# Fitting a nanobody to a hemerythrin-like protein

A single histidine sits in this helical binding site, between a glutamate and a glycine, with arginines nearby on either side. The target is a hemerythrin-like domain-containing protein from Lysobacter, possibly just one domain of it, and the binder is a nanobody.

Target: MGLLKRLFGGKPDTDTARTATPDAGQDAGRTIRYDPGLVDGLKDDHQELVAMYTALGERVAAGDFHGVDAALQEFKIRLEAHLLTENVRFYVYVEQSMAEDEVNYELIRGFRKEMNSIARAVVEFVRRYRQQPVGPATQAQFIREHGEVGRLLAQRIAREESELYVLYQP

Starting nanobody: QVQLVESGGGLVQAGGSLRLSCVVSGSTDNVVVMGWYRQAPGKQRELVAAIQPVFPPLYVDSVKGRFTISKDNAKKTVYLQMNSLKPEDTADYFCNLAFSSSDDRDVWGQGTQVTVSS

In silico complex, binder last:
């Protein structure tokens, strides 16, 4: 039972402008510790989200409108779960770790703001096409909006993986 | 103003090939999707192929493996290479440029007819 690995994906750090003691028995929710699998999991989420998003476009291109509502709902659920993990695990940790590094702290805050804006655009796209299901008359409009939102999603994923996630360190 | 002129349609026997061209005059700034659509008599217009910004091109299932969409940015031209043509590919083919939502334009060409005889 004891999961030393759970204790220990990371240092209890950061909260730590006040240097935490080694009393590691403190409960979850007070200090986010380094999790060595977090970034790999977030990158895996990205691959899955991109595959799901691509499949949405392919389904509509094929004229298969029947399953689009369910596919949009599943994409939204997976996206929101991913964003929650980023917010409560990734950003909390790196912002605590970088509190004394003004340059990186502001970079991280800027990324967080951009990602929230993109998330709103994606969720709004999903909401619109769940309320007004795509059909033959709106296929071209869906494909335009899908392409526009897809560009935003892909650009931010690429920047997260190349610039942001590299800041996640023990 | 942005205008689209399609060409390359015509009569072809089943199994044959055609290459459609769509020449864009005017600025292509803010274009998000470039596509080919078709409309057969008595049917609604349907997507044939589209170039997306970052994801692979989209195709309707009935043309996958037979048709290829491409573009030449220097010539401002979108192509549809159509191989192994079938009678059910007979339709008017329309080029479309879809612009970003901040640019309230949706531009269509006048179409080019493709007729595939059996």

Nothing here is measured: the structures are computed, and every verdict on binding is inferred from them. Numbering runs sequentially along each chain, with no antibody scheme.

A script picks the replacements, and each mutant is compared with the template, the best design so far. Replaced residues always belong to the nanobody, and their contact partners to the target.

## P53→D + D106→E

What does extra negative charge do? P53 in CDR2 rests against the target's G147 and R151, while D106 in CDR3 has no lasting partner. Computed binding goes down sharply. No reliable pose emerges, so contacts cannot explain the drop.

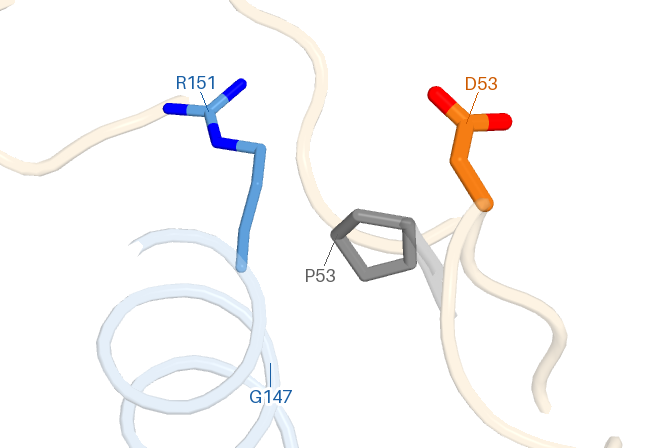
P53→D beside G147 and R151, with the old side chain gray, the new one orange and target residues blue. Only one of the repeated predictions is pictured each time, with dashes for its possible hydrogen bonds; the text follows the consensus of the predictions, so the two can differ.

## Q52→R + F55→P

Can CDR2 take an arginine and another proline? Q52 hydrogen-bonds to the target's H146, and F55 leans on Y53 and G150. The mutant is predicted to bind far more weakly. Its placement is uncertain, and neither replacement can be singled out.

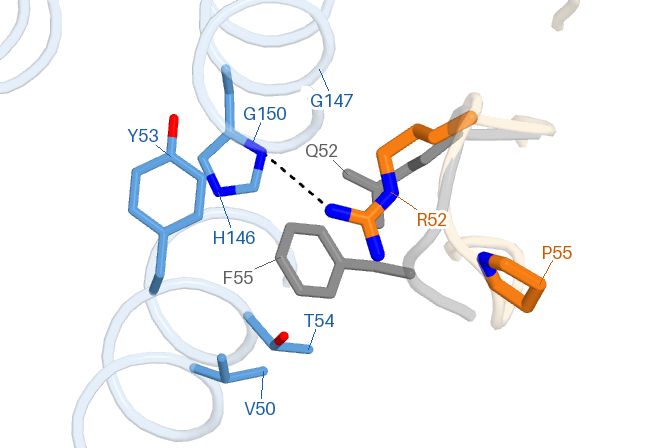
Q52→R + F55→P near Y53, H146 and G150.

## Q52→R + F55→P + D106→E

What if a CDR3 glutamate joins that pair? Q52 and F55 meet the target around H146 and Y53, and D106 holds nothing steadily. Again computed binding goes far down, without a settled pose. Lengthening the acid offers no rescue.

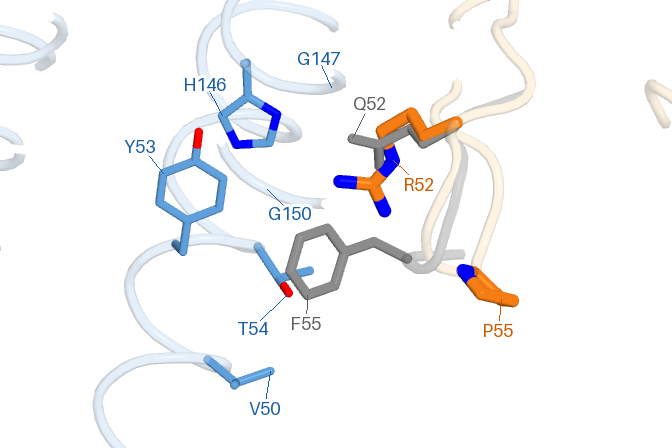
Q52→R + F55→P near Y53 and H146, overlaid on the template's pose.

## Q52→Y + P53→D

How do tyrosine and aspartate fare side by side? Q52 bonds to the target's H146, and P53 covers G147 and R151. This mutant is predicted to bind much more weakly. With no dependable pose, crowding by the rigid tyrosine ring is only a guess.

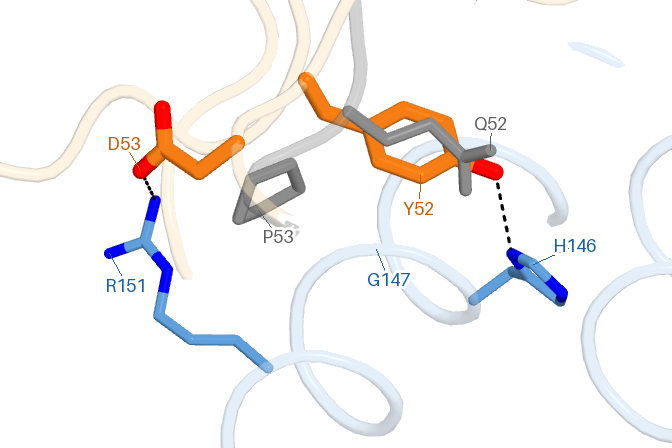
Q52→Y + P53→D near H146, G147 and R151.

## V32→S + F55→I

What happens when two hydrophobic side chains shrink? V32 in CDR1 touches the target's G147 and E148, and F55 meets Y53 and G150. Computed binding goes down steeply. The pose is unresolved, though polar serine may cover the helix less well than valine.

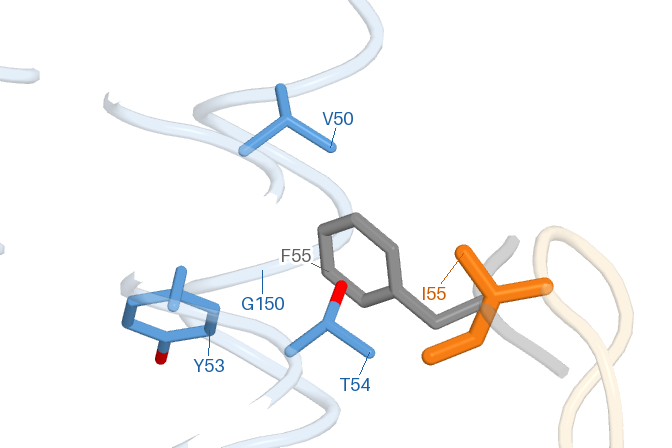
F55→I near Y53 and G150, overlaid on the template's pose.

## F55→H + Y59→R + F99→G

Are these aromatics replaceable? F55 lies against the target's Y53 and G150, Y59 grazes A61 and A62, and F99 in CDR3 brushes R144. The prediction is for far weaker binding, with no clear pose. Y59 and F99 contribute little contact, so they might instead support the nanobody's own shape.

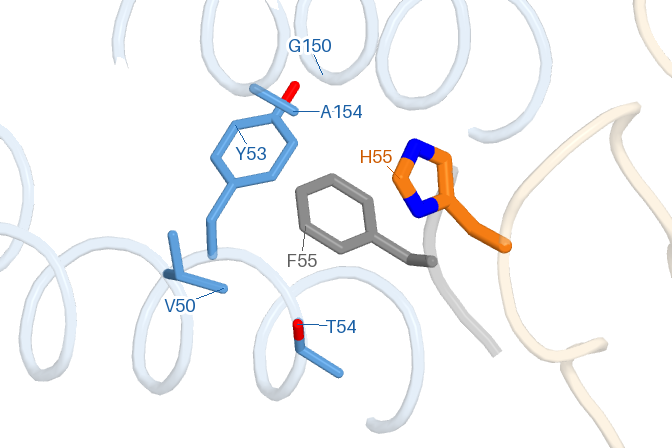
F55→H near Y53, G150 and A154, overlaid on the template's pose.

## V32→I + V33→A + P53→L

Can nonpolar bulk be redistributed? V32 meets the target's G147 and E148, V33 meets I143, and P53 meets G147 and R151. Computed binding goes a long way down. No trustworthy pose results, but glycine lets a partner approach closely, so larger groups opposite G147 may not fit.

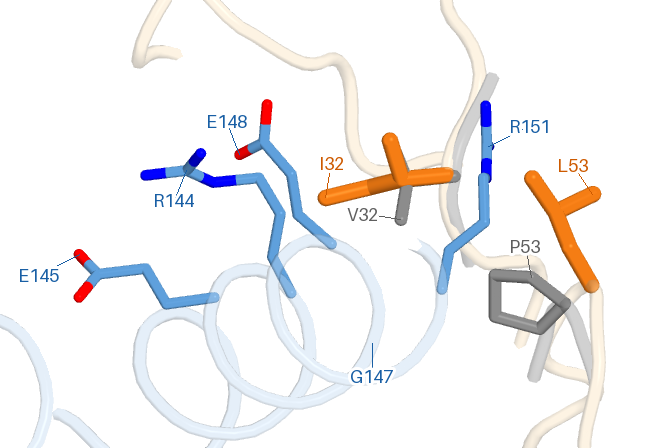
V32→I + P53→L near G147, E148 and R151, overlaid on the template's pose.

## V54→A + Y59→G + A98→M

What about trimming CDR2 while enlarging CDR3? V54 touches the target's A154, Y59 skims A61 and A62, and A98 sits against R144. The nanobody is predicted to bind far more weakly. Its position is undetermined, leaving lost packing and a crowded methionine both possible.

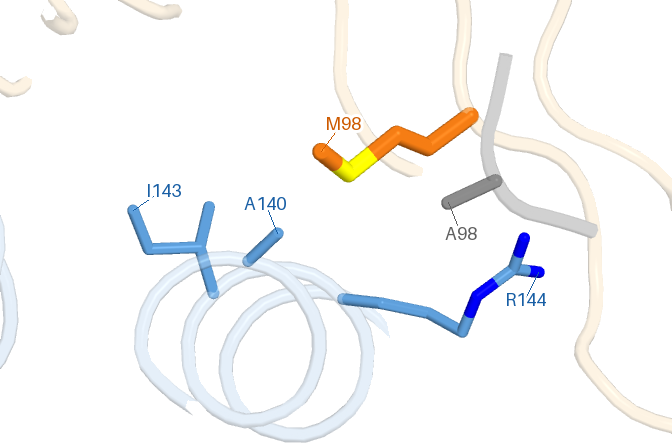
A98→M near A140, I143 and R144.

## V33→M + F55→T + S101→T

How does a replacement in every CDR play out? V33 contacts the target's I143, F55 contacts Y53 and G150, and S101 hydrogen-bonds to E148, partly through backbone. Down goes computed binding, by a wide margin. Threonine keeps serine's hydroxyl, but without a credible pose we cannot tell whether that bonding survives.

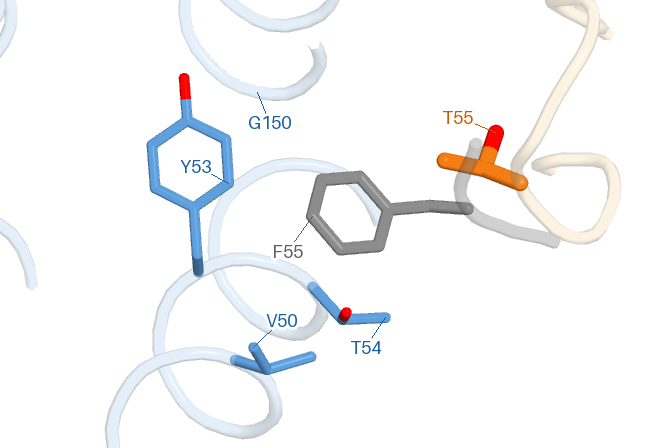
F55→T near Y53 and G150, overlaid on the template's pose.

## V32→M + F55→G + A98→S

What does a more flexible set do? V32 adjoins the target's G147 and E148, F55 adjoins Y53 and G150, and A98 adjoins R144. This version is predicted to bind much more weakly. It finds no definite pose, perhaps because glycine loosens CDR2.

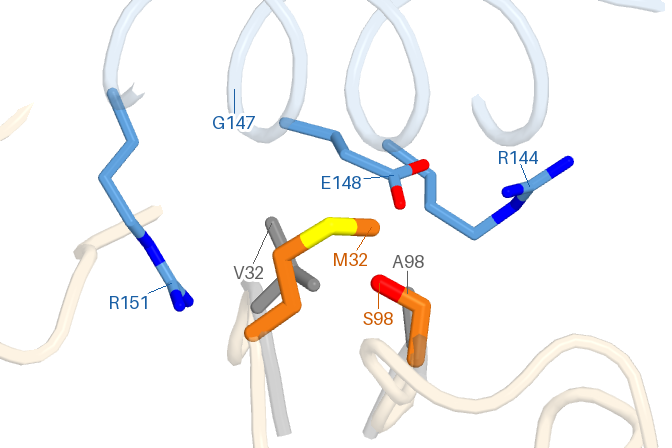
V32→M + A98→S near R144, G147 and E148, overlaid on the template's pose.

## F55→P + D104→N

How does proline pair with a neutralized acid? F55 rests on the target's Y53 and G150, while D104 in CDR3 lacks a steady partner. Computed binding goes up, and this mutant becomes the template.

Neither new residue makes a lasting contact, but others shift. Q52 now presses on the target's I143 and hydrogen-bonds to its backbone, V33 reaches R144, and V32 leaves G147. Proline may reshape CDR2, or asparagine may ease repulsion from the target's acids. The two effects are not separated.

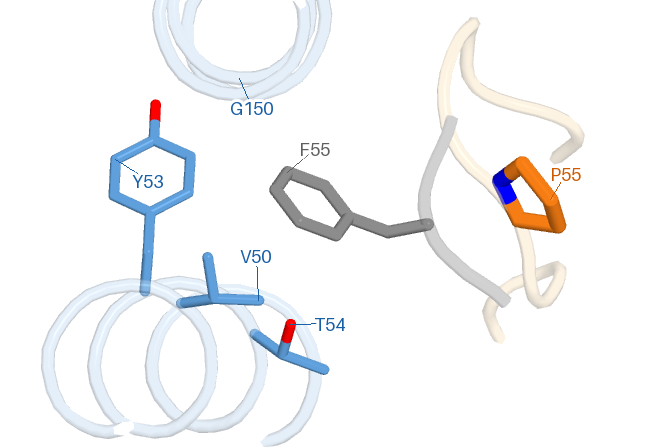
F55→P near V50, Y53, T54 and G150.

## Q52→N + A98→D + S101→Q

Can the polar contacts be rearranged? Q52 bonds to the target's H146 and I143 backbone and lies against I143 and G147. A98 touches R144, and S101 bonds to E148. Computed binding goes down heavily. The pose is unclear, though asparagine may be too short to reach both of glutamine's bonding partners.

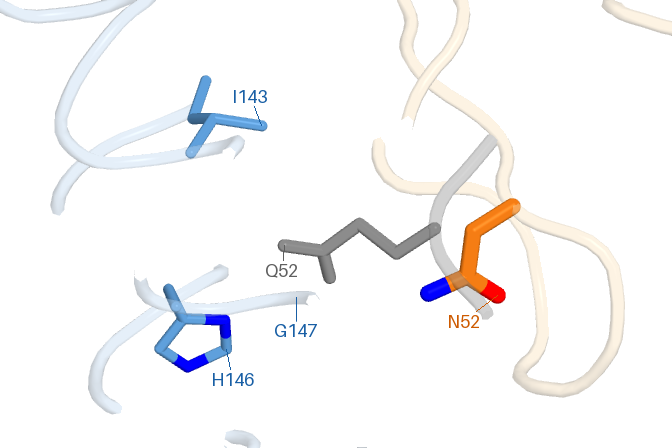
Q52→N near I143, H146 and G147, overlaid on the template's pose.

## Q52→R + D106→E

What does this pair do with P55 and N104 in place? Q52 links the target's H146 and I143 backbone, while D106 still has no regular contact. The mutant is predicted to bind far more weakly, with no firm pose. Arginine might bring unbalanced positive charge near the target's R151.

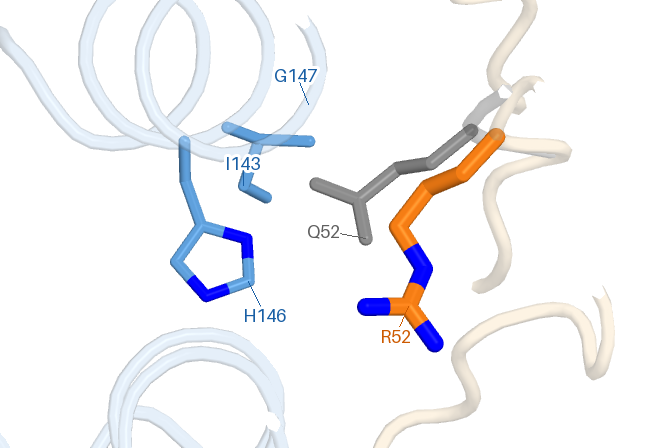
Q52→R near I143, H146 and G147, overlaid on the template's pose.

## Q52→R + P53→D + D106→E

And with an aspartate next door? Q52 bonds to the target's I143 backbone and H146, P53 lies on G147 and R151, and D106 is unengaged. The nanobody is predicted to bind more tightly, and all three replacements enter the template.

R52 keeps glutamine's hydrogen bonds, D53 forms a salt bridge with R151, and E106 stays unengaged. P56 gains the target's T54 and E58, and L47 trades I143 for Q139, while A98 releases R144.

Only P53→D separates this mutant from the previous one, so it makes the difference here. Yet it also appears in much weaker predictions that lack R52, P55 and N104. It may need R52 to balance its charge, or P55 to position the loop.

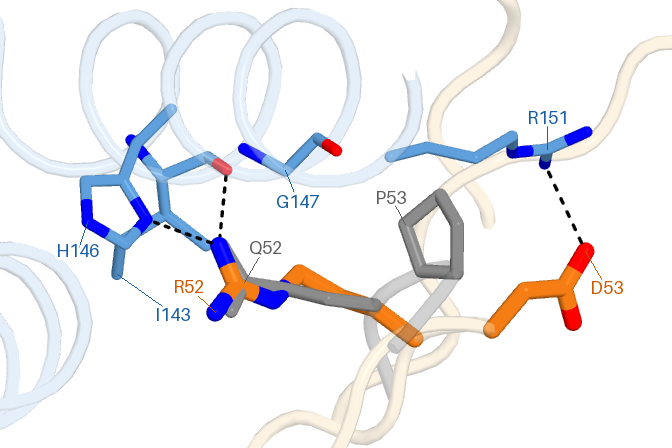
Q52→R + P53→D with I143, H146, G147 and R151.

## V32→L + L58→R + S100→T

Is there room for larger side chains? V32 now rests on the target's R144, L58 in CDR2 nestles against E58, A61 and I143, and S100 grazes R144 and E148. Computed binding goes sharply down. No convincing pose appears. Arginine could pair with E58, but probably suits the nonpolar A61 and I143 poorly.

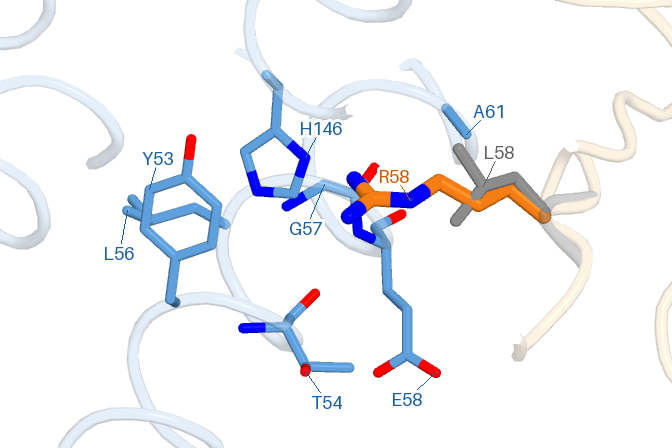
L58→R near G57, E58 and A61, overlaid on the template's pose.

## S101→R + S102→A

What does a positive charge do opposite a glutamate? S101 hydrogen-bonds to the target's E148 through backbone and side chain, and S102 has no stable contact. The mutant is predicted to bind more weakly. R101 keeps only the backbone bond and lands near the target's R128. Repulsion and the lost hydroxyl are likely causes, although S102→A may contribute.

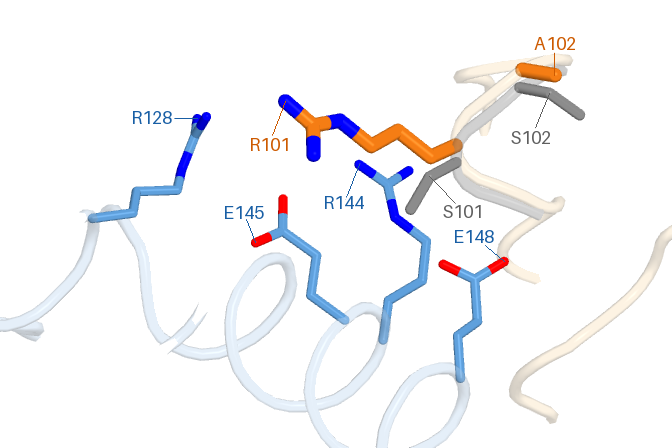
S101→R + S102→A near R128, R144 and E148.

## D53→G + L58→I

What follows from removing an acid and moving a branch? D53 pairs with the target's R151, and L58 fits against E58, A61 and I143. Computed binding goes far down, and the pose becomes uncertain. Glycine cannot form the salt bridge, a plausible cause, but isoleucine may also fit differently.

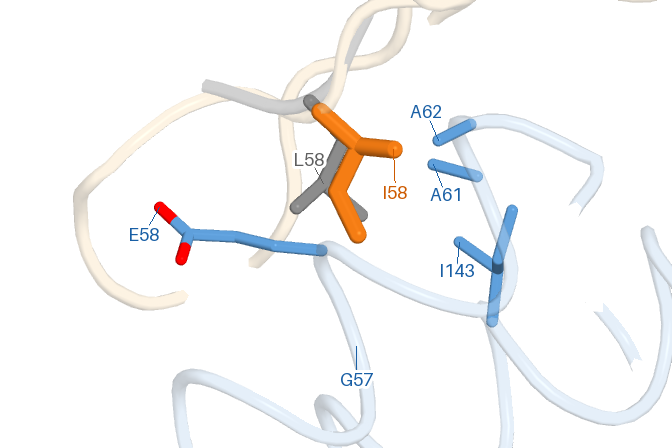
L58→I near E58, A61 and I143, overlaid on the template's pose.

## What this target wants

The best design carries Q52→R + P53→D + F55→P + D104→N + D106→E. It is predicted to bind far more tightly than the start, with a confidently modelled interface.

Final nanobody: QVQLVESGGGLVQAGGSLRLSCVVSGSTDNVVVMGWYRQAPGKQRELVAAIRDVPPPLYVDSVKGRFTISKDNAKKTVYLQMNSLKPEDTADYFCNLAFSSSDNREVWGQGTQVTVSS

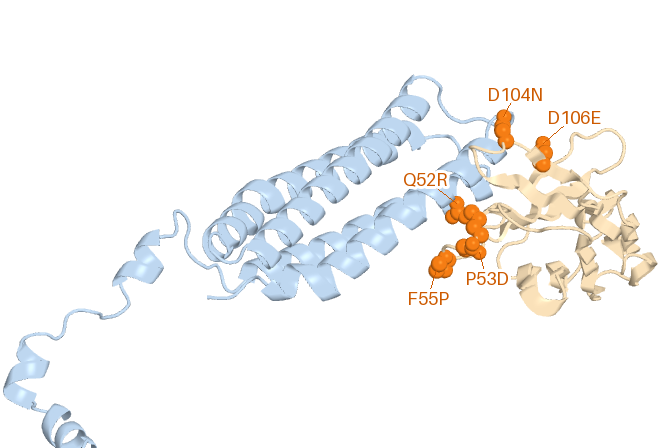
The final complex, target pale blue and nanobody pale orange, with changed side chains as orange spheres.

The predictions favor a long hydrogen-bonding side chain at nanobody position 52, reaching the target's H146 and I143 backbone. Arginine is favored there only alongside D53, the acid facing the target's R151, and in a design carrying P55 and N104. In CDR3, small polar S101 bonds to the target's E148, and N104 bonds to R144 in the final model.

Nonpolar side chains surround these bonds. The nanobody's V32 and V33 cover the target's R144, V33 and L58 meet I143, L47 and L58 meet A61, and P56 rests on T54 and E58.

The predictions argue against arginine at nanobody position 101, near the target's R128, and against introducing R52 or D53 without the other. Replacing V32, V33 or L58 also looks risky, though each is only ever changed in combination.